# Interface mutations in a nanobody designed against RaiA

RaiA is a bacterial ribosome-associated inhibitor of translation. The site considered here comprised one face of a helix, a neighbouring strand and the loop leading into that strand.

Target sequence: MNTQIQAIHFKADQKLQGYISKKLEKLETFYTGIIDAQVFLKVENSSVKENKTIEIKLNAKQNSFIQTVTSRSFEASTDLAIESLKKAVKRYKGRAGSLLTHGV

Starting nanobody (VHH): AVQLQASGGGFVQPGGSLRLSCAASGFTSRFYVIGWFRQAPGKEREFVSSIVSGLGWTNYADSVKGRFTISRDNSKNTVYLQMNSLRAEDTATYYCAKGVLTPRGPEPDYWGQGTQVTVSS

Co-folded model of the target and the binder:
Amino acid sequence: MNTQIQAIHFKADQKLQGYISKKLEKLETFYTGIIDAQVFLKVENSSVKENKTIEIKLNAKQNSFIQTVTSRSFEASTDLAIESLKKAVKRYKGRAGSLLTHGV
Amino acid sequence: AVQLQASGGGFVQPGGSLRLSCAASGFTSRFYVIGWFRQAPGKEREFVSSIVSGLGWTNYADSVKGRFTISRDNSKNTVYLQMNSLRAEDTATYYCAKGVLTPRGPEPDYWGQGTQVTVSS
Repeated sequence: MNTQIQAIHFKADQKLQGYISKKLEKLETFYTGIIDAQVFLKVENSSVKENKTIEIKLNAKQNSFIQTVTSRSFEASTDLAIESLKKAVKRYKGRAGSLLTHGV
Repeated sequence: AVQLQASGGGFVQPGGSLRLSCAASGFTSRFYVIGWFRQAPGKEREFVSSIVSGLGWTNYADSVKGRFTISRDNSKNTVYLQMNSLRAEDTATYYCAKGVLTPRGPEPDYWGQGTQVTVSS
């Protein structure tokens, strides 16, 4: 019955699109291996105020990073998702850097 | 250096179609806005359509919704504007530009050279 709702992603207005793209542009300065991203926005169950979900999948040359965050606003969810992506990227780079600098 | 090259303009009859191309280079980010704007003689430049590169989000002016389609070739830094069901009022010089999104639409900070579109019997 509700497959139409689940198949329809929430479309961001231009202000929100600009907010998300600017945050991703800043993230790219931290990790230049990013090729593109897929961003999905949903308003989850209407009975709670913390229902603005963002999923960001960063595609890079050799891997992907995915974070999903729900909070009270799409802007806040974006901020939290970006911080989680930064941590994931840092962990990946630390592993790669450790392997490269592991020489004794 | 940022470079934007618009092409694909020409003469077309009402109801006809054209596809404009905007080749972009010199960007350090994959997340930017490319917009199409147009200017008829004696009028101000007006927004036509935009796409957020890297994300694929599109926006259209009301006057072109359902007739124009913006797209991006992921293997190239090229943005296309497919213009269908063209009308005399679509006659203008069309410009592609790079910018940021605001509540009113893209705010360009780099402009390409224009390409002329003329819709006439």

All structures were predicted by computer, and each outcome was calculated from the modelled interface rather than measured. Residues are numbered sequentially along each chain, not by an antibody convention. Each round mutated the running best, initially the starting nanobody, within its binding loops (CDR1, CDR2 and CDR3).

Round 1. G54S gave a predicted loss in binding. Gly54 in CDR2 had formed a backbone-to-backbone hydrogen bond with Ala37 of the target strand, and the serine variant could not be placed reliably. Such pairing brings two chains close together, possibly too close for even a small side chain.

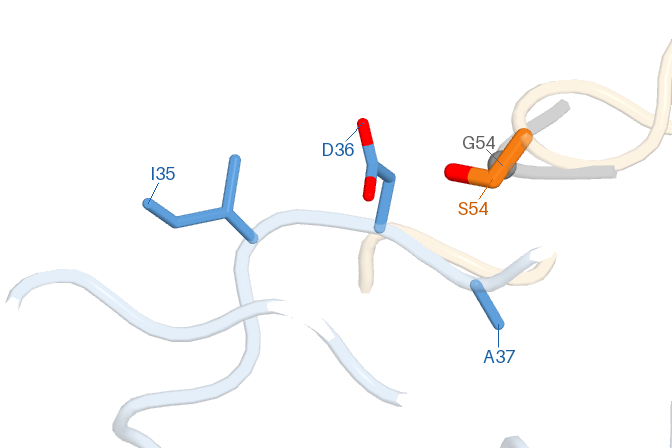
G54S near target Ile35, Asp36 and Ala37, with the old residue in gray, the new side chain in orange and target residues in blue. These views use one predicted model apiece and draw its polar contacts as dashes; the text follows the consensus of the predictions, so the two can differ.

Round 2. With L55S, computed binding went down sharply. Leu55 in CDR2 had rested against target Ser21, Leu24 and Ala37, bridging helix and strand. The variant had no dependable pose, probably because a short, polar serine could not cover this largely nonpolar patch.

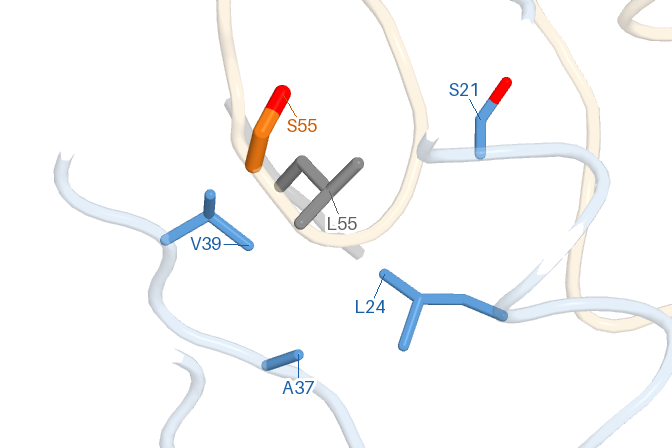
L55S, overlaid on the earlier pose, with target Ser21, Leu24, Ala37 and Val39.

Round 3. G54R was expected to make a weaker binder. A model in which Gly54 paired with the backbone of target Ala37 again gave way to an uncertain one. Since serine and arginine differ greatly in size and charge, the likely common cause was the removal of glycine.

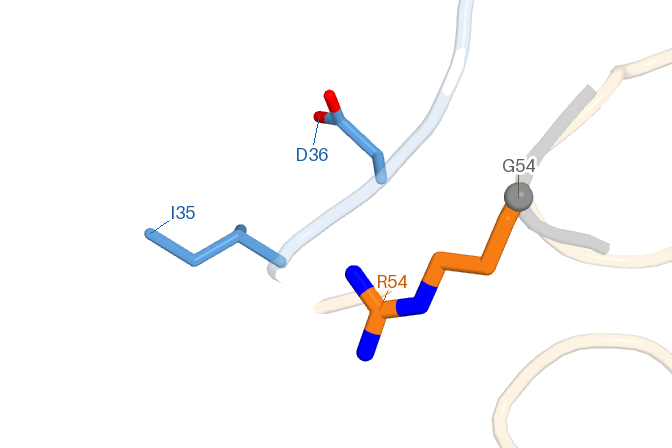
G54R beside target Ile35 and Asp36.

Round 4. R30W caused the modelled interface to deteriorate. Arg30 in CDR1 had lain against target Glu28 and Ile35, with a backbone hydrogen bond to Glu28. No convincing arrangement emerged with tryptophan, whose rigid, uncharged ring may suit this partly acidic surface less well than a flexible, positive side chain.

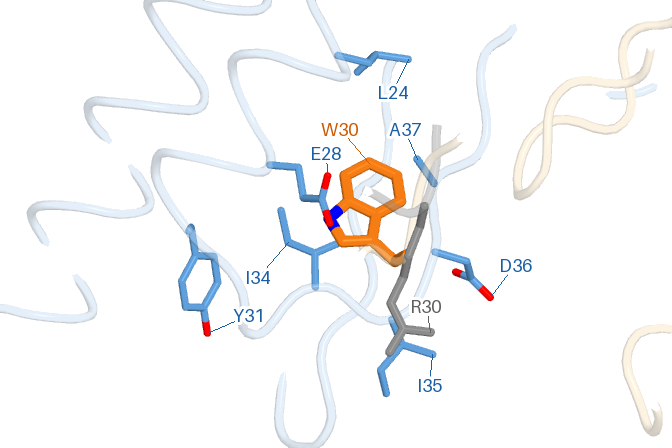
R30W among target residues including Glu28, Ile34, Ile35 and Asp36.

Round 5. R30D and P103Q together produced a large predicted loss. Arg30 had contacted target Glu28 and Ile35, and Pro103 in CDR3 had leaned on target Lys15, but the variant's placement was unresolved. Aspartate could be repelled by Glu28, although the effects of the two mutations could not be separated.

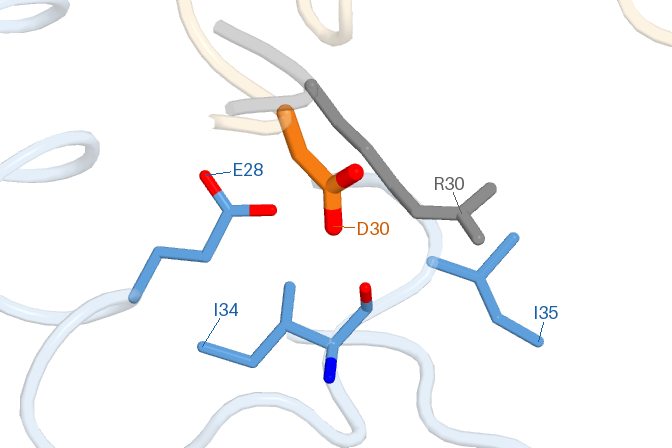
R30D, overlaid on the earlier pose, with target Glu28, Ile34 and Ile35.

Round 6. F31W lowered computed binding substantially. Phe31 in CDR1 had nestled between target Leu24 and Glu25 on the helix and Ile34, Asp36 and Ala37 on the loop and strand. The variant found no reliable fit, suggesting that this space accommodated a phenyl ring but not the larger indole.

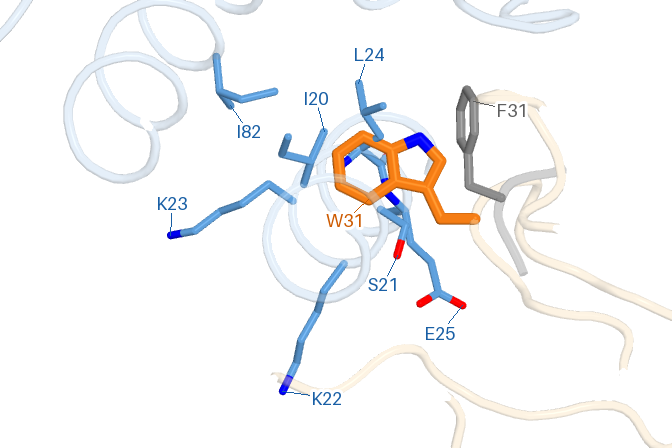
F31W, overlaid on the earlier pose, with target residues including Ile20, Ser21, Leu24 and Glu25.

Round 7. The G105Y and P106Q variant was expected to be a much weaker binder. In CDR3, the Gly105 backbone had hydrogen-bonded to target Gln14, which Pro106 only grazed. The new contacts were uncertain. Glycine and proline both strongly influence backbone shape, so replacing either might have distorted the loop.

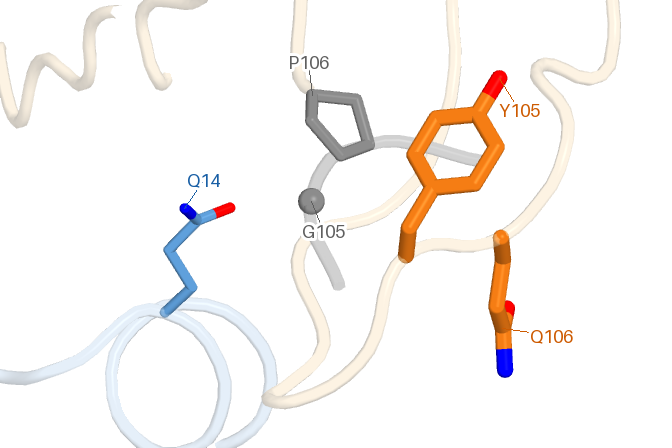
G105Y and P106Q, overlaid on the earlier pose, with target Gln14.

Round 8. After W57M, the modelled interface deteriorated markedly. Trp57 in CDR2 had covered target Gln17 and Ile20 on the helix and Val39 on the strand, whereas methionine yielded no trustworthy pose. Hydrophobicity alone seemed insufficient without the broad, flat ring.

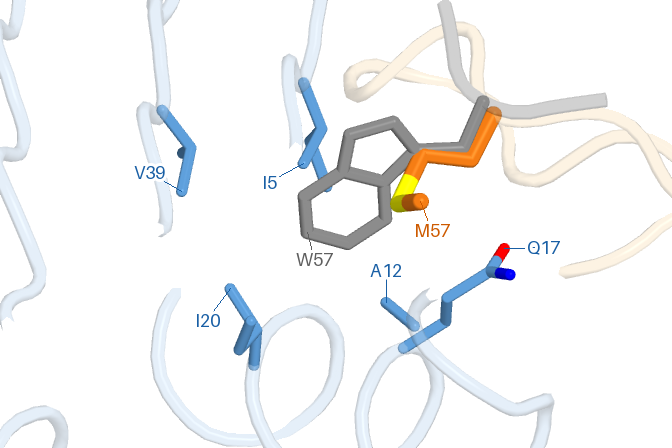
W57M with target Ile5, Ala12, Gln17, Ile20 and Val39.

Round 9. P103L brought a predicted loss. Pro103 had packed against target Lys15, and the leucine variant could not be positioned with confidence. Leucine is also nonpolar, so proline's compact shape or its restraint on CDR3 may have been what mattered.

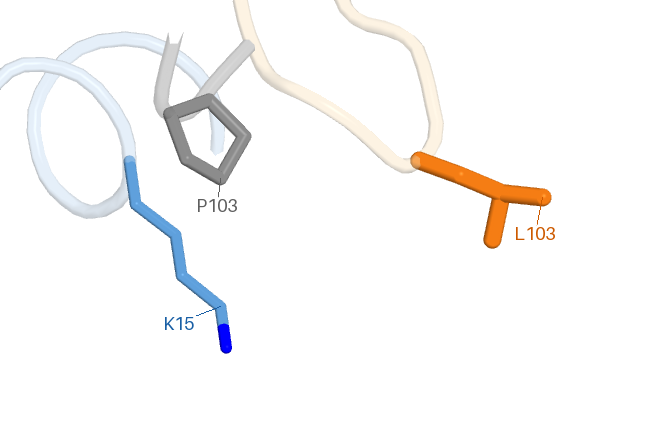
P103L, overlaid on the earlier pose, with target Lys15.

Round 10. T102S left computed binding essentially unchanged and was not kept. Thr102 in CDR3 had brushed target Gln14 and Lys15, and serine touched Gln14, Gly18 and Lys22 just as lightly. Binder Pro103 gained packing with target Gly18, while binder Ser29 and Asn59 lost theirs with target Glu25 and Gln14, respectively. These shifts may have offset one another.

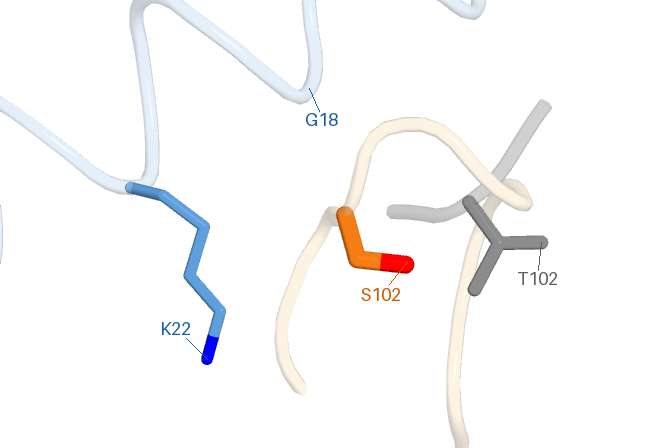
T102S with target Gly18 and Lys22, the earlier binder overlaid on the new pose.

Round 11. Computed binding fell steeply with L101K. Leu101 in CDR3 had sat against target Gln14 and Gln17, and the lysine variant lacked a well-defined pose. Although glutamine has a polar tip, its methylene groups offer a packing surface that may favour a nonpolar partner over a charged one.

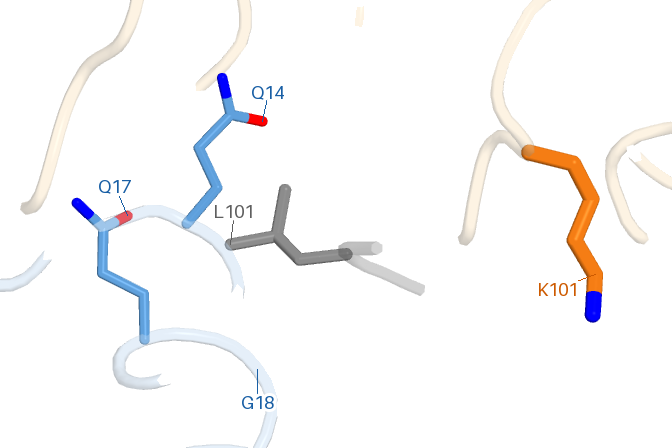
L101K, overlaid on the earlier pose, with target Gln14, Gln17 and Gly18.

Round 12. With Y32A and P106L, the modelled interface improved greatly, and this variant became the running best. Tyr32 in CDR1 had made no consistent target contact, while alanine lightly touched target Glu25. Leu106, like the proline before it, only skimmed target Gln14. Binder Ser29 gained a hydrogen bond to target Glu25. Removing the bulky tyrosine may have let CDR1 settle against the helix, but these modest changes did not fully explain the gain, and neither mutation was tested alone.

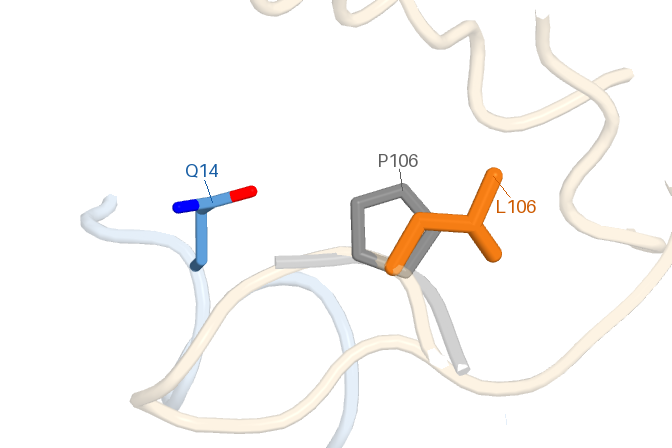
P106L beside target Gln14.

Round 13. G54M was expected to weaken binding relative to the new running best. In place of glycine's backbone hydrogen bond to target Ala37, methionine packed along target Ile35, Asp36 and Ala37. Meanwhile, binder Arg30 lost its packing with target Ile35, as did binder Phe31 with target Ile34 and Asp36. The added side chain apparently made its contacts at the expense of CDR1.

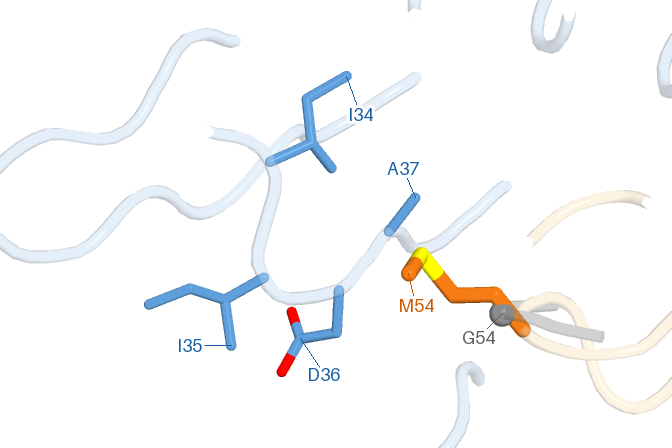
G54M with target Ile34, Ile35, Asp36 and Ala37.

Round 14. V52I gave a predicted gain and was carried forward. Val52 in CDR2 had scarcely reached target Gln17 and Ser21, whereas isoleucine packed against Ser21. Binder Arg30 also gained a hydrogen bond to the backbone of target Ile35, while giving up packing with target Glu28. Isoleucine keeps valine's branching and adds one carbon, which plausibly filled a small gap against the helix.

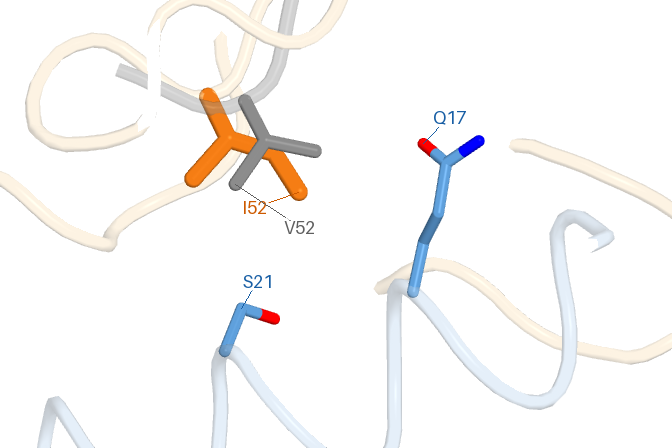
V52I with target Gln17 and Ser21.

Round 15. L55I with L106N made no appreciable difference to computed binding, and neither was retained. Leu55 had contacted target Leu24, Ala37 and Val39, but isoleucine missed Leu24, and Asn106 lost the marginal contact with target Gln14. Binder Phe31 and Val33 gained backbone hydrogen bonds to target Ser21, and binder Phe47 met target Gln14. Conversely, binder Ser29 and Arg30 lost hydrogen bonds to target Glu25 and Glu28, respectively, and binder Ile52 no longer packed against Ser21. The interface seemed to exchange one set of contacts for a comparable one.

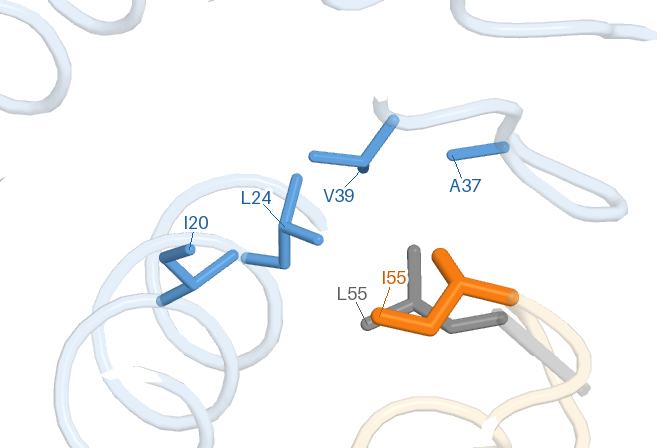
L55I with target Ile20, Leu24, Ala37 and Val39.

Round 16. T102W sent computed binding down. Thr102 had made glancing contact with target Gln14 and Lys15, and tryptophan merely grazed Gln14. The large ring added no firm packing, but the contacts did not otherwise explain the loss.

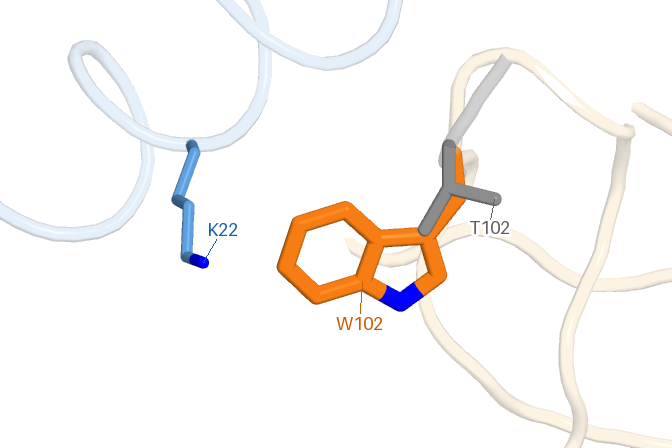
T102W near target Lys22.

Round 17. W57F combined with L101F led to a large predicted loss. Phe57 kept tryptophan's contacts with target Gln17, Ile20 and Val39, and Phe101 added target Gly18 to leucine's contacts with Gln14 and Gln17. Binder Pro103, however, lost its packing with target Lys15. A smaller ring in CDR2, a crowded CDR3, or both could have been responsible.

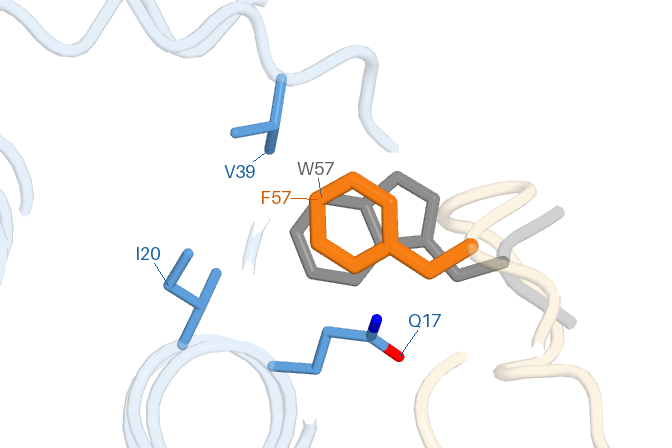
W57F in the double mutant, with target Gln17, Ile20 and Val39.

Round 18. With W57F alone, the modelled interface deteriorated. Phenylalanine still met target Gln17 and Val39 but no longer Ile20, consistent with a need for the full breadth of tryptophan. The loss was smaller than in round 17, suggesting that L101F had carried a cost of its own there.

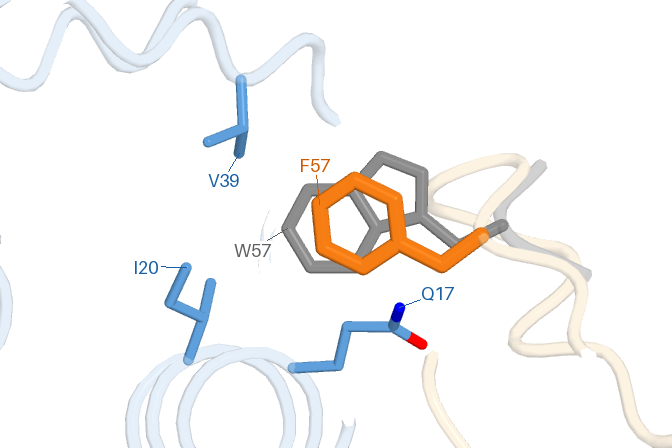
W57F alone, with target Gln17, Ile20 and Val39.

Round 19. R30S with L101D was expected to give a far weaker binder. Arg30 had hydrogen-bonded to target Glu28 and the backbone of Ile34 and Ile35, while Leu101 had packed against target Gln14 and Gln17. No credible pose remained. Serine lacks arginine's reach, and aspartate puts a charge at a packing position, so either could have contributed.

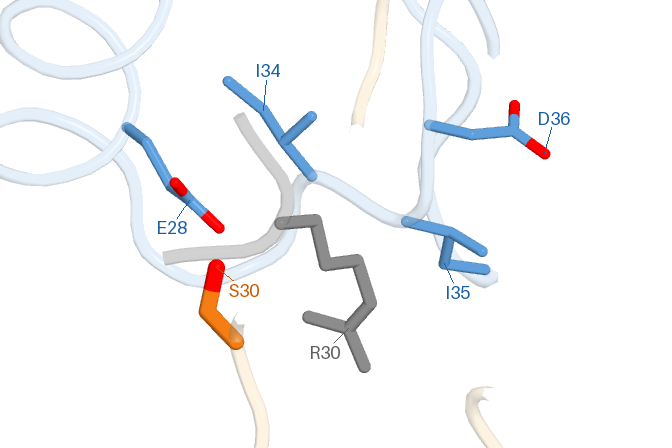
R30S, overlaid on the earlier pose, with target Glu28, Ile34, Ile35 and Asp36.

The best design overall was that of round 14, carrying Y32A, V52I and P106L. It was predicted to bind far better than the starting nanobody, and its interface was modelled with moderate confidence.

Final sequence: AVQLQASGGGFVQPGGSLRLSCAASGFTSRFAVIGWFRQAPGKEREFVSSIISGLGWTNYADSVKGRFTISRDNSKNTVYLQMNSLRAEDTATYYCAKGVLTPRGLEPDYWGQGTQVTVSS

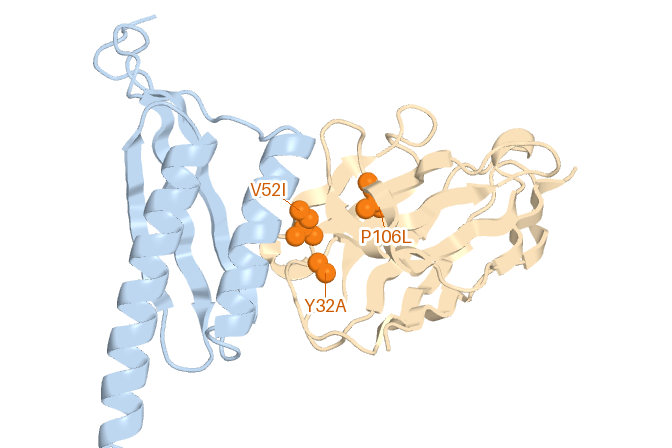
The final complex, with RaiA in pale blue, the nanobody in pale orange and the side chains that differ from the start as orange spheres.

The predictions favoured a binder that spanned the target's helix and strand with closely fitted hydrophobic side chains: phenylalanine at binder position 31, leucine or possibly isoleucine at 55, and tryptophan at 57. Around these, they favoured Ile52 against target Ser21, Gly54 for backbone pairing with target Ala37, and Arg30 to reach the backbone of target Ile34 and Ile35. Binder Leu101 and Pro103 covered the helix near target Gln14, Lys15 and Gln17. Binder Ser29 and Asn59 supplied hydrogen bonds but were never varied, and Ala32 and Leu106 were supported only as a pair.

By the same predictions, the changes to avoid in the binder were adding a side chain at 54, enlarging the ring at 31, shrinking the residue at 57, and placing serine at 55, a charge at 101 or tryptophan at 102. Every variant that replaced Arg30 or Pro103 also lost computed binding, as did the one combining G105Y with P106Q.